Side-chain swaps in a minibinder against a KOW domain-containing protein

A tyrosine on one of the target's strands marks the site studied here, a surface on which valine and isoleucine side chains lie among many arginines and lysines. The target was a eukaryotic KOW domain-containing protein, and the binder was a three-helix minibinder of 72 residues.

Target sequence: MVKVSPIVSSSRRKSRAAHFKAPSDQRRVIMSAPLSKELREKYNVRSIPIRKDDEVTIVRGSNKGREGKITSVYRLKYVVHVERVTRDKANGQSVPLGIHPSNVVITKLKLDKDREDILARSKVGRELAANNKVTA

Starting binder sequence: SEEAEERLDAIEEALEEAKRPIGDAFDEANEALDEAGEEPSEEIMERVLQEALARNPAFVRALQALREFESQ

Modelled complex:
Amino acid sequence: MVKVSPIVSSSRRKSRAAHFKAPSDQRRVIMSAPLSKELREKYNVRSIPIRKDDEVTIVRGSNKGREGKITSVYRLKYVVHVERVTRDKANGQSVPLGIHPSNVVITKLKLDKDREDILARSKVGRELAANNKVTA
Amino acid sequence: SEEAEERLDAIEEALEEAKRPIGDAFDEANEALDEAGEEPSEEIMERVLQEALARNPAFVRALQALREFESQ
Repeated sequence: MVKVSPIVSSSRRKSRAAHFKAPSDQRRVIMSAPLSKELREKYNVRSIPIRKDDEVTIVRGSNKGREGKITSVYRLKYVVHVERVTRDKANGQSVPLGIHPSNVVITKLKLDKDREDILARSKVGRELAANNKVTA
Repeated sequence: SEEAEERLDAIEEALEEAKRPIGDAFDEANEALDEAGEEPSEEIMERVLQEALARNPAFVRALQALREFESQ
């Protein structure tokens, strides 16, 4: 029985070195954050593009150990703001610090229909790779 | 197969490792801007990205490996 090859069946035959993806695809991966160990085991996904309302812990950099909910995502500036991760200006105002998503770990996912669909597709893709290699 | 899953895990782990110095570059830039009392701009942060990518070619190679794995 031939296992259906729904995976990218049309894209394998690229013959050019130029199959390299556009810079915007690179930037999307750069704006992704790793999932916590518990979430990786639960969803079988290592990282996901970060999003407002995800809860994170900062694990690298000067703010290591701080945690909170993502309040803003600025994709063109490659930063996010995390709730309560701020500094005080001389005039007493609090301003948010810029944090890069690669330096945080998502500890709770904001779930909605779109996020559940993304996670489900990732799980199916890994299961196909694990379970179903009948031909090279 | 377990071999294919292990290979995907290795590629994804390499991608995560290659991304770390890029994140460090952004942390340094954000800290410098904050100390100068300046806000990040799209122009400045795009330059930070391009310099970080140039210093860390393993990221592009790992991303390409992932795309090739997905295209099989």

All structures and binding effects described here were computed, and none was tested by experiment. In each trial, a script made swaps in the parent, meaning the best design up to that point. Swapped residues always belong to the binder, and the residues they touch belong to the target.

1. R20G+D34Y altered the first helix, where Arg20 lay against the target's like-charged Arg60 and Asp34 formed a salt bridge with its Arg87. In silico, the variant's affinity declined relative to the parent, which was kept. Gly20 hydrogen-bonded to Arg60 through its backbone, while Tyr34 rested on Arg87 and bonded to the backbone of Asp88. Losing the salt bridge, or loosening the helix with glycine, may have outweighed any relief from repulsion.

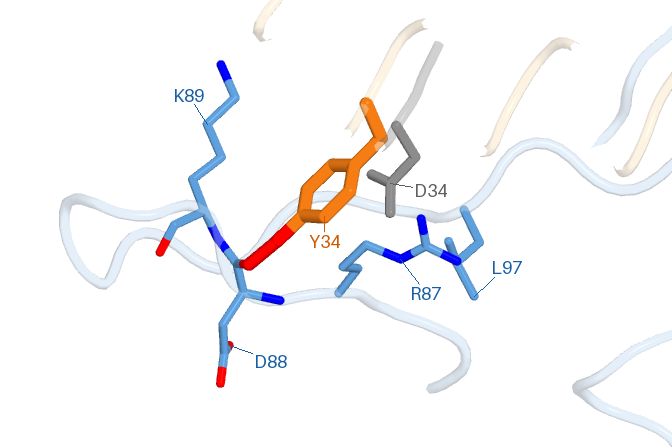
D34Y beside the target's Arg87 and Asp88, with the old side chain in gray, the new one in orange and target residues in blue. Each close-up shows one of several predicted models, with close polar atoms joined by dashes; some don't hold up in repeat predictions, and the text doesn't count them.

2. K19Y+P40Y replaced Lys19 of the first helix, which bonded to the target's backbone at Val29 and Ser32, and loop residue Pro40, whose backbone bonded to Lys77. Predicted affinity stood below that of the parent. Tyr19 kept those bonds and added Ile30 and His100 as partners, while Tyr40 reached Val79, His81 and Gly98. These broader contacts did not explain the decline, although proline may have helped to shape the loop.

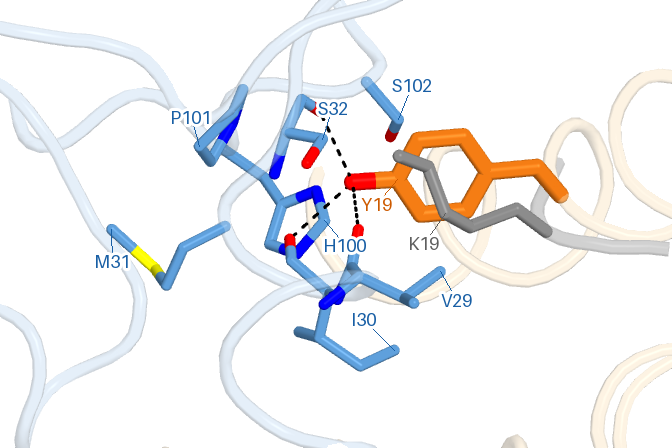
K19Y near the target's Val29, Ile30, Ser32 and His100.

3. S1F+E16S changed the terminal Ser1, whose backbone bonded to the target's Ala130, and Glu16, which paired with its Arg46. The variant was modelled as a worse binder than the parent. Phe1 only grazed the target, Ser16 had no lasting partner, and the binder shifted position. Both polar links had apparently been given up for little return.

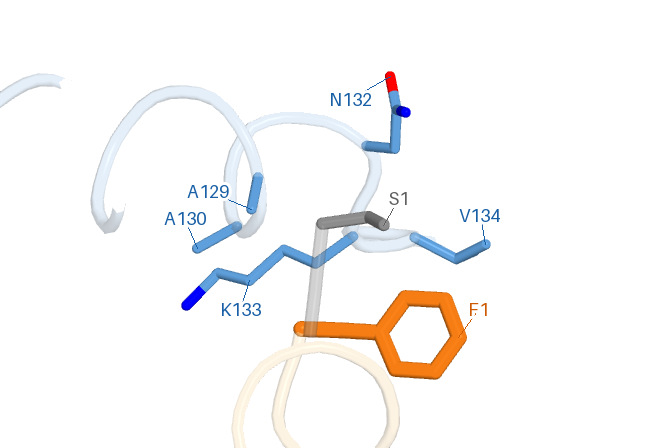
S1F near the target's Ala130, Lys133 and Val134.

4. F26S+L49D involved Phe26 of the first helix, which lay against the target's Tyr78 and His100, and Leu49 of the second, which covered Ile30 and Tyr78. Grafting the pair onto the parent greatly loosened its predicted grip. Ser26 retained only His100, Asp49 retained only Tyr78, and the binder moved. Small polar groups probably made poor cover for this hydrophobic patch.

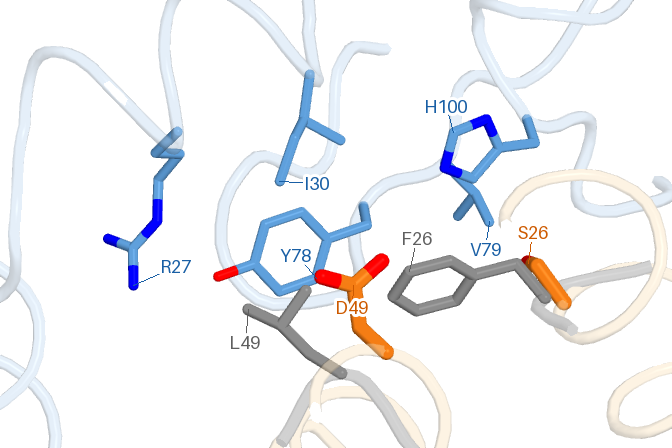
L49D and F26S around the target's Ile30, Tyr78 and His100.

5. L49Q+Q50W again replaced the leucine over the target's Ile30 and Tyr78, along with Gln50, which had no consistent contact. Computed affinity turned out lower. Gln49 kept both partners and bonded to His100, Trp50 stayed clear of the target, and the binder again shifted. An amide may have been costly to bury here, though an effect of tryptophan could not be excluded.

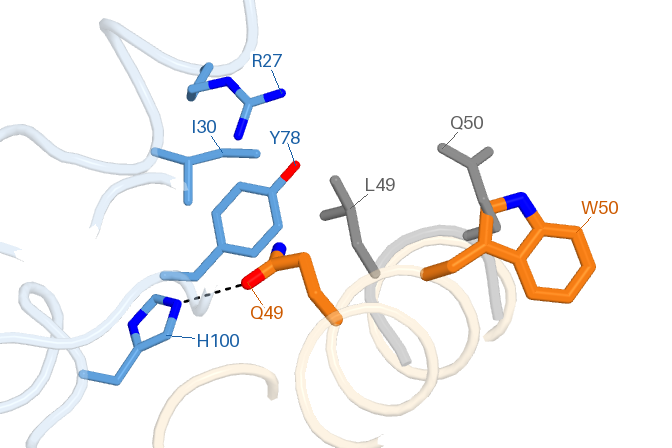
L49Q and Q50W with the target's Ile30, Tyr78 and His100.

6. Next examined was E12Q+L49F, affecting the same leucine and Glu12, which lay on the target's Arg46 and formed a salt bridge with Arg126. Predicted binding was essentially unaffected, and the parent stayed. Gln12 held Arg126 by a hydrogen bond instead, while Phe49 covered Ile30 and Tyr78 and reached Arg27. The patch seemed to accept an aromatic ring, although opposing effects of the swaps could have cancelled.

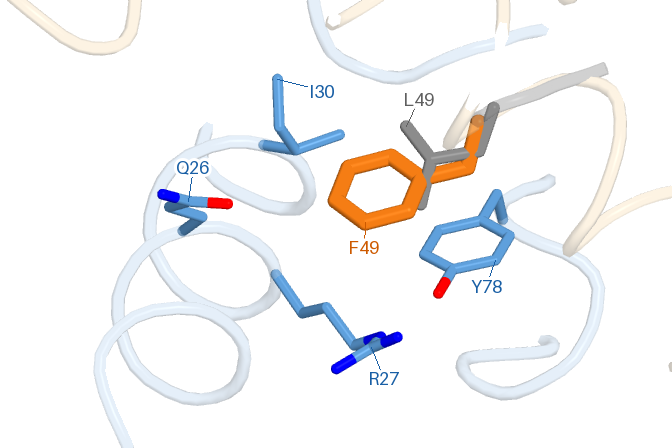
L49F beside the target's Arg27, Ile30 and Tyr78.

7. M45F+L63T changed Met45 of the second helix, which touched the target's Lys77, and Leu63 of the third, which rested on Gln26 and Val29. In silico, affinity fell below the parent's. Phe45 still met Lys77, whereas Thr63 bonded to Gln26 but left Val29. Lost nonpolar contact was a plausible cause, as was the rigid ring at position 45.

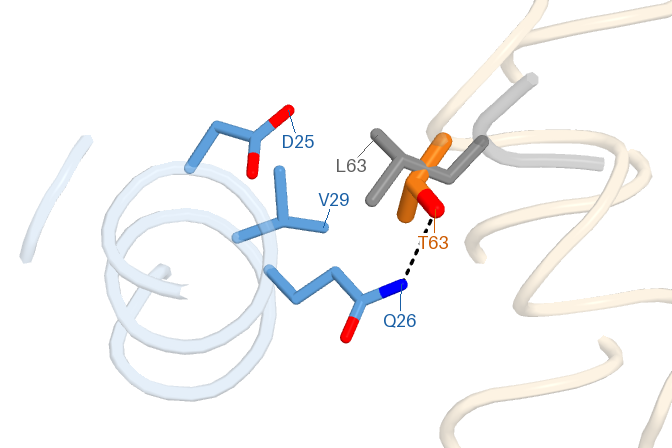
L63T near the target's Gln26 and Val29.

8. E5M+S41T replaced Glu5, which lay against the target's Ala130 near the start of the first helix, and loop residue Ser41, which brushed Lys77. Predicted affinity stood above that of the parent, and this variant took its place. Both new residues kept the old partners, while the binder's Phe69 gained contact with the target's Ala129. Methionine probably suited alanine's methyl group better than a carboxylate had, though threonine may also have contributed.

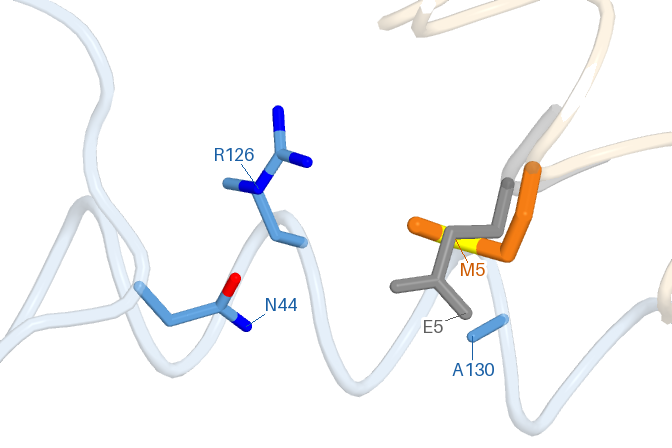
E5M beside the target's Arg126 and Ala130.

9. D9E+F26I altered Asp9, which formed a salt bridge with the target's Arg126, and Phe26, which lay on Tyr78 and His100. The variant was a better binder in the model and became the parent. Glu9 only skimmed Arg46 and Arg126, while Ile26 kept both partners. The binder's Asn30 now engaged the target's Lys77, and its Glu16 switched from Arg46 to Ser47. A smaller but still hydrophobic residue at position 26 may have let the helix settle differently.

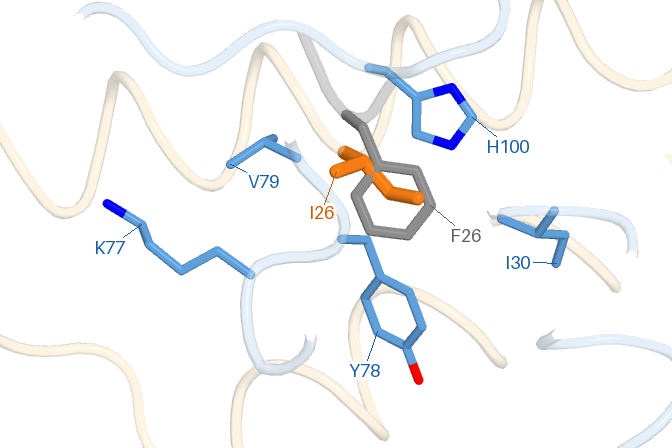
F26I among the target's Lys77, Tyr78 and His100.

10. L49N+F59L changed Leu49, now against the target's Arg27, Ile30 and Tyr78, and Phe59 of the third helix, which spanned Gln26, Val29 and Ile30. Adding these swaps to the parent sharply weakened its computed hold. Asn49 retained only Tyr78, with a hydrogen bond, and Leu59 had no persistent contact. Both had withdrawn from Ile30, which likely left the hydrophobic patch poorly covered.

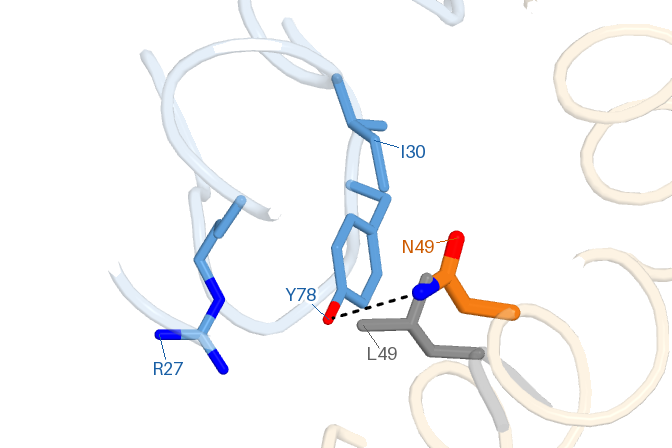
L49N near the target's Arg27, Ile30 and Tyr78.

11. E12Q+E68N neutralized Glu12, which paired with the target's Arg126, and Glu68, a third-helix residue without a regular partner. Modelled affinity came out lower. Gln12 again substituted a hydrogen bond for the salt bridge, and Asn68 remained away from the target. Removing negative charge may have hurt against so basic a surface, but E12Q had accompanied no net loss in trial 6, so its share was uncertain.

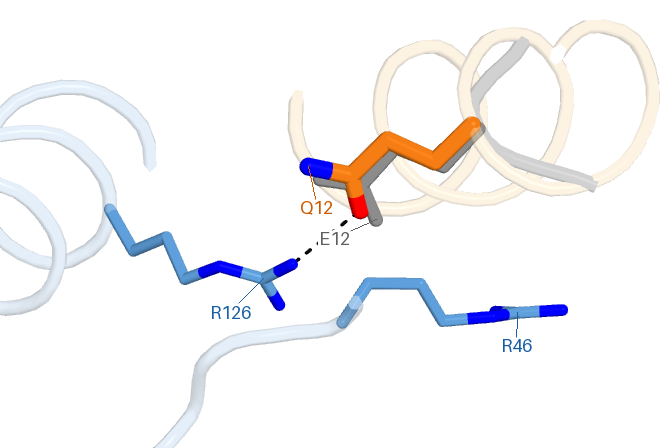
E12Q with the target's Arg46 and Arg126.

12. Under examination in N30W+M45L were Asn30, which bonded to the backbone of the target's Lys77, and Met45, which lay along Leu76, Lys77 and Tyr78. Predicted binding was about the same, and the parent was retained. Trp30 reached Val79, His81 and Gly98, whereas Leu45 touched only Lys77. New packing by the indole may have offset the contacts surrendered.

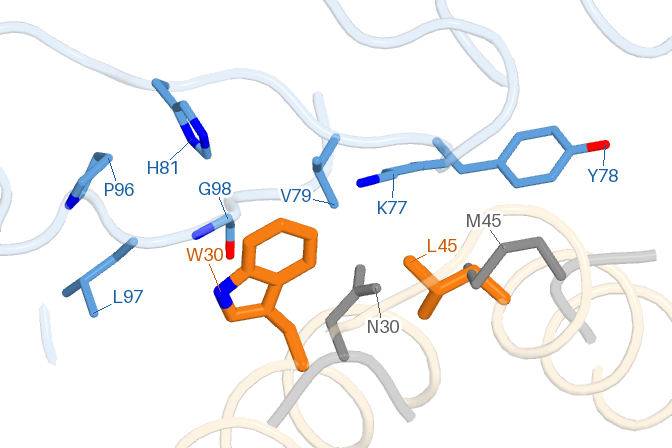
N30W and M45L near the target's Lys77, Val79, His81 and Gly98.

13. D34S+E46D changed Asp34 and the second helix's Glu46, which formed salt bridges with the target's Arg87 and Arg27, respectively. In silico, affinity declined relative to the parent. Ser34 hydrogen-bonded to Arg87, while the shorter Asp46 turned to Lys21 and Tyr78. As in trial 1, a neutral residue at position 34 may have been a weaker partner for arginine, although neither trial isolated that swap.

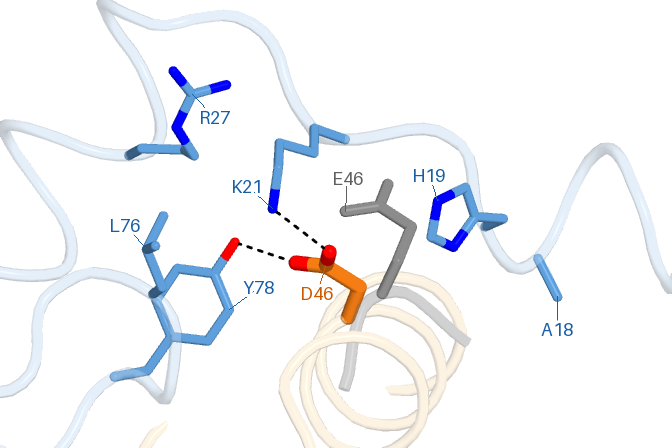
E46D among the target's Lys21, Arg27 and Tyr78.

14. L8A+L49I replaced Leu8, which rested on the target's Arg126 from the first helix, and Leu49, which met Arg27, Ile30 and Tyr78. Predicted affinity stood far below that of the parent. Ala8 no longer reached the target, and Ile49 lost Arg27 but kept its other partners. Leu8 had probably supplied useful cover for the aliphatic stem of Arg126, though this trial alone could not separate the swaps.

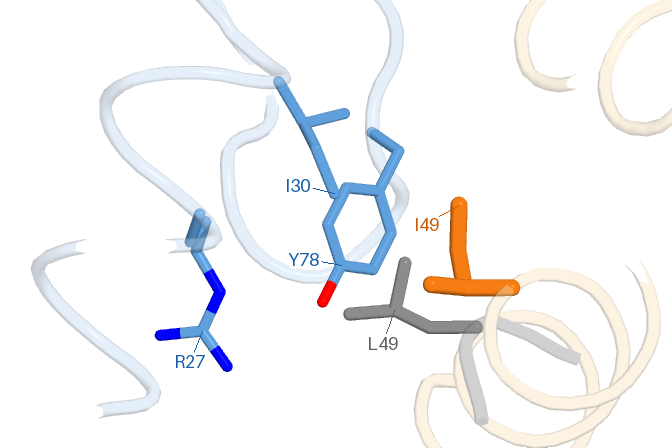
L49I beside the target's Arg27, Ile30 and Tyr78.

15. M5W+D27M altered Met5, which touched the target's Ala130, and Asp27, which bonded to its Asn103. The variant was computed to bind better than the parent and succeeded it. Trp5 spread across Arg126, Glu127 and Ala130 and hydrogen-bonded to Asn131, while Met27 lay against Ile99 and His100. The binder's Ala4 and Phe69 also gained the target's Lys133. Broader nonpolar contact at either position, or both, probably explained the gain.

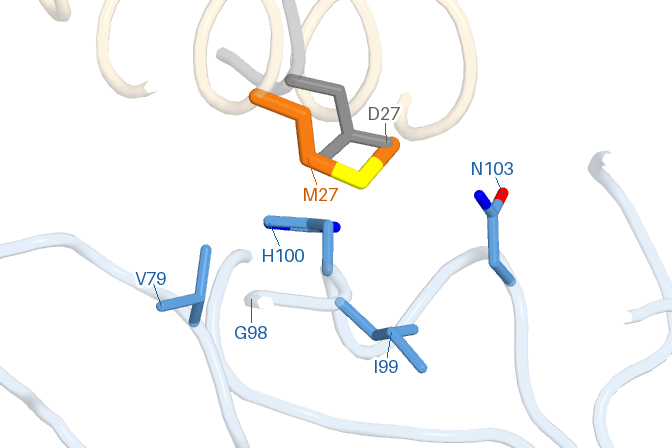
D27M near the target's Ile99, His100 and Asn103.

16. E16D+F59V shortened Glu16, which bonded to the target's Ser47, and Phe59, which covered Gln26, Val29 and Ile30. Introducing them loosened the parent's predicted grip. Asp16 formed a salt bridge with Arg46, but Val59 fell out of steady contact. As with leucine in trial 10, a smaller side chain seemed unable to span the distance that phenylalanine did.

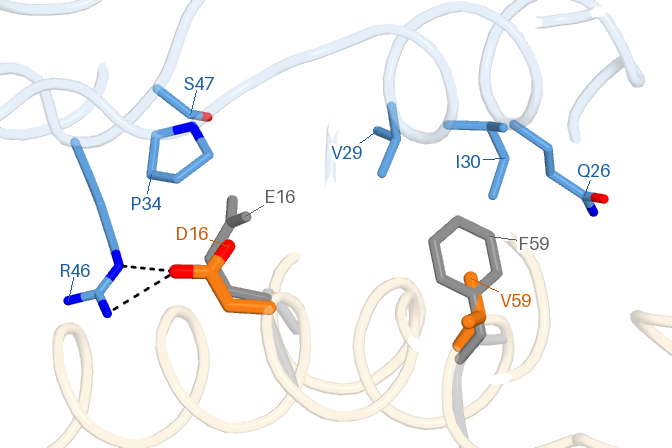
E16D and F59V with the target's Val29, Ile30, Arg46 and Ser47.

17. R20K+L49I changed Arg20, beside the target's Arg60, and Leu49, which in this parent touched Arg27 and Tyr78. Computed affinity was roughly unchanged, so the parent remained. Lys20 preserved the like-charge contact, Ile49 kept Tyr78, and the binder's Ile22 met the target's Ile30. This tolerance of isoleucine suggested that L8A had caused most of the loss in trial 14, although the parents differed.

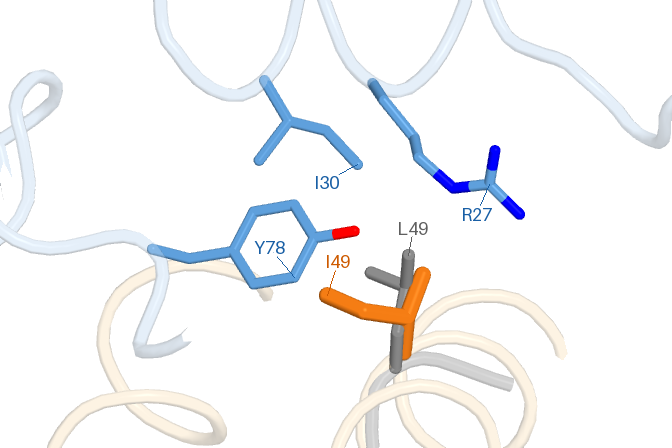
L49I with the target's Arg27, Ile30 and Tyr78.

18. The pair K19S+E42V concerned Lys19, which bonded to the target's backbone at Val29 and Ser32, and Glu42 of the second helix, which touched Leu76. Predicted binding was diminished. Val42 stayed on Leu76, but Ser19 merely brushed Ser102. Serine was presumably too short to reach the backbone, though tyrosine's result in trial 2 suggested that reach alone might not suffice.

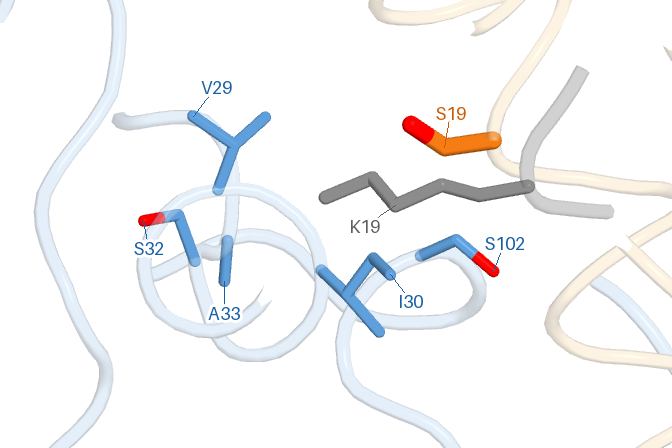
K19S near the target's Val29, Ser32 and Ser102.

19. R20P+M27Y replaced Arg20, next to the target's Arg60, and Met27, which lay on Ile99 and His100. In silico, affinity dropped far below the parent's. Pro20 touched Arg60 and Ser102, while Tyr27 left methionine's partners and only grazed Leu97 and Gly98. Proline probably distorted the first helix, and the rigid ring may have fitted poorly where methionine could bend.

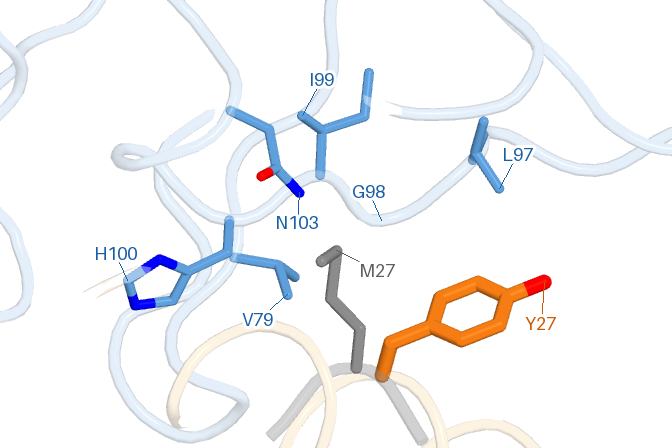
M27Y near the target's Leu97, Gly98, Ile99 and His100.

The best design overall came from trial 15 and differed from the start by E5W+D9E+F26I+D27M+S41T. It was predicted to bind far better than the starting design, with a confidently modelled interface.

Final binder sequence: SEEAWERLEAIEEALEEAKRPIGDAIMEANEALDEAGEEPTEEIMERVLQEALARNPAFVRALQALREFESQ

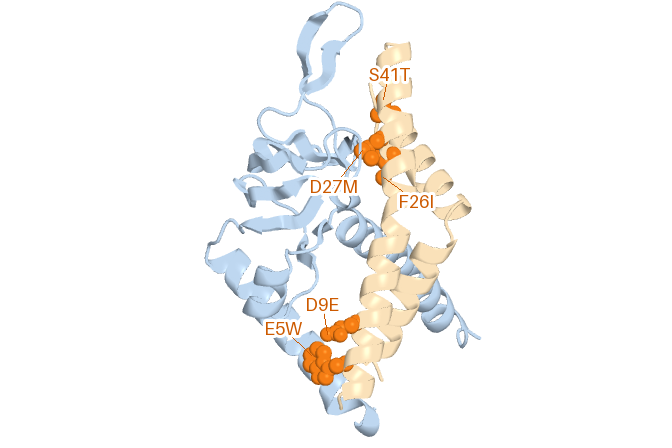
The final complex, with the target in pale blue, the binder in pale orange and side chains that differ from the start as orange spheres.

Because swaps came in pairs, the preferences at individual positions remained inferences. The predictions favored hydrophobic cover for the target's Val29, Ile30 and Tyr78, supplied by the binder's Ile26, Leu49, Phe59 and Leu63. Position 49 appeared to accept phenylalanine or isoleucine as well, whereas position 59 seemed to need its large ring. Along the target's helix from Arg126 to Ala130, the models favored tryptophan at binder position 5 and leucine at 8. They also favored flexible methionine at 27, against the target's Ile99 and His100.

Around these nonpolar contacts, the predictions favored keeping lysine at binder position 19 to reach the target's backbone, and acidic residues at 34, 46 and, less certainly, 12, opposite the target's Arg87, Arg27 and Arg126. They argued against polar residues at position 49, serine at 26, shorter side chains at 8, 19, 59 or 63, and glycine or proline at position 20 within the first helix.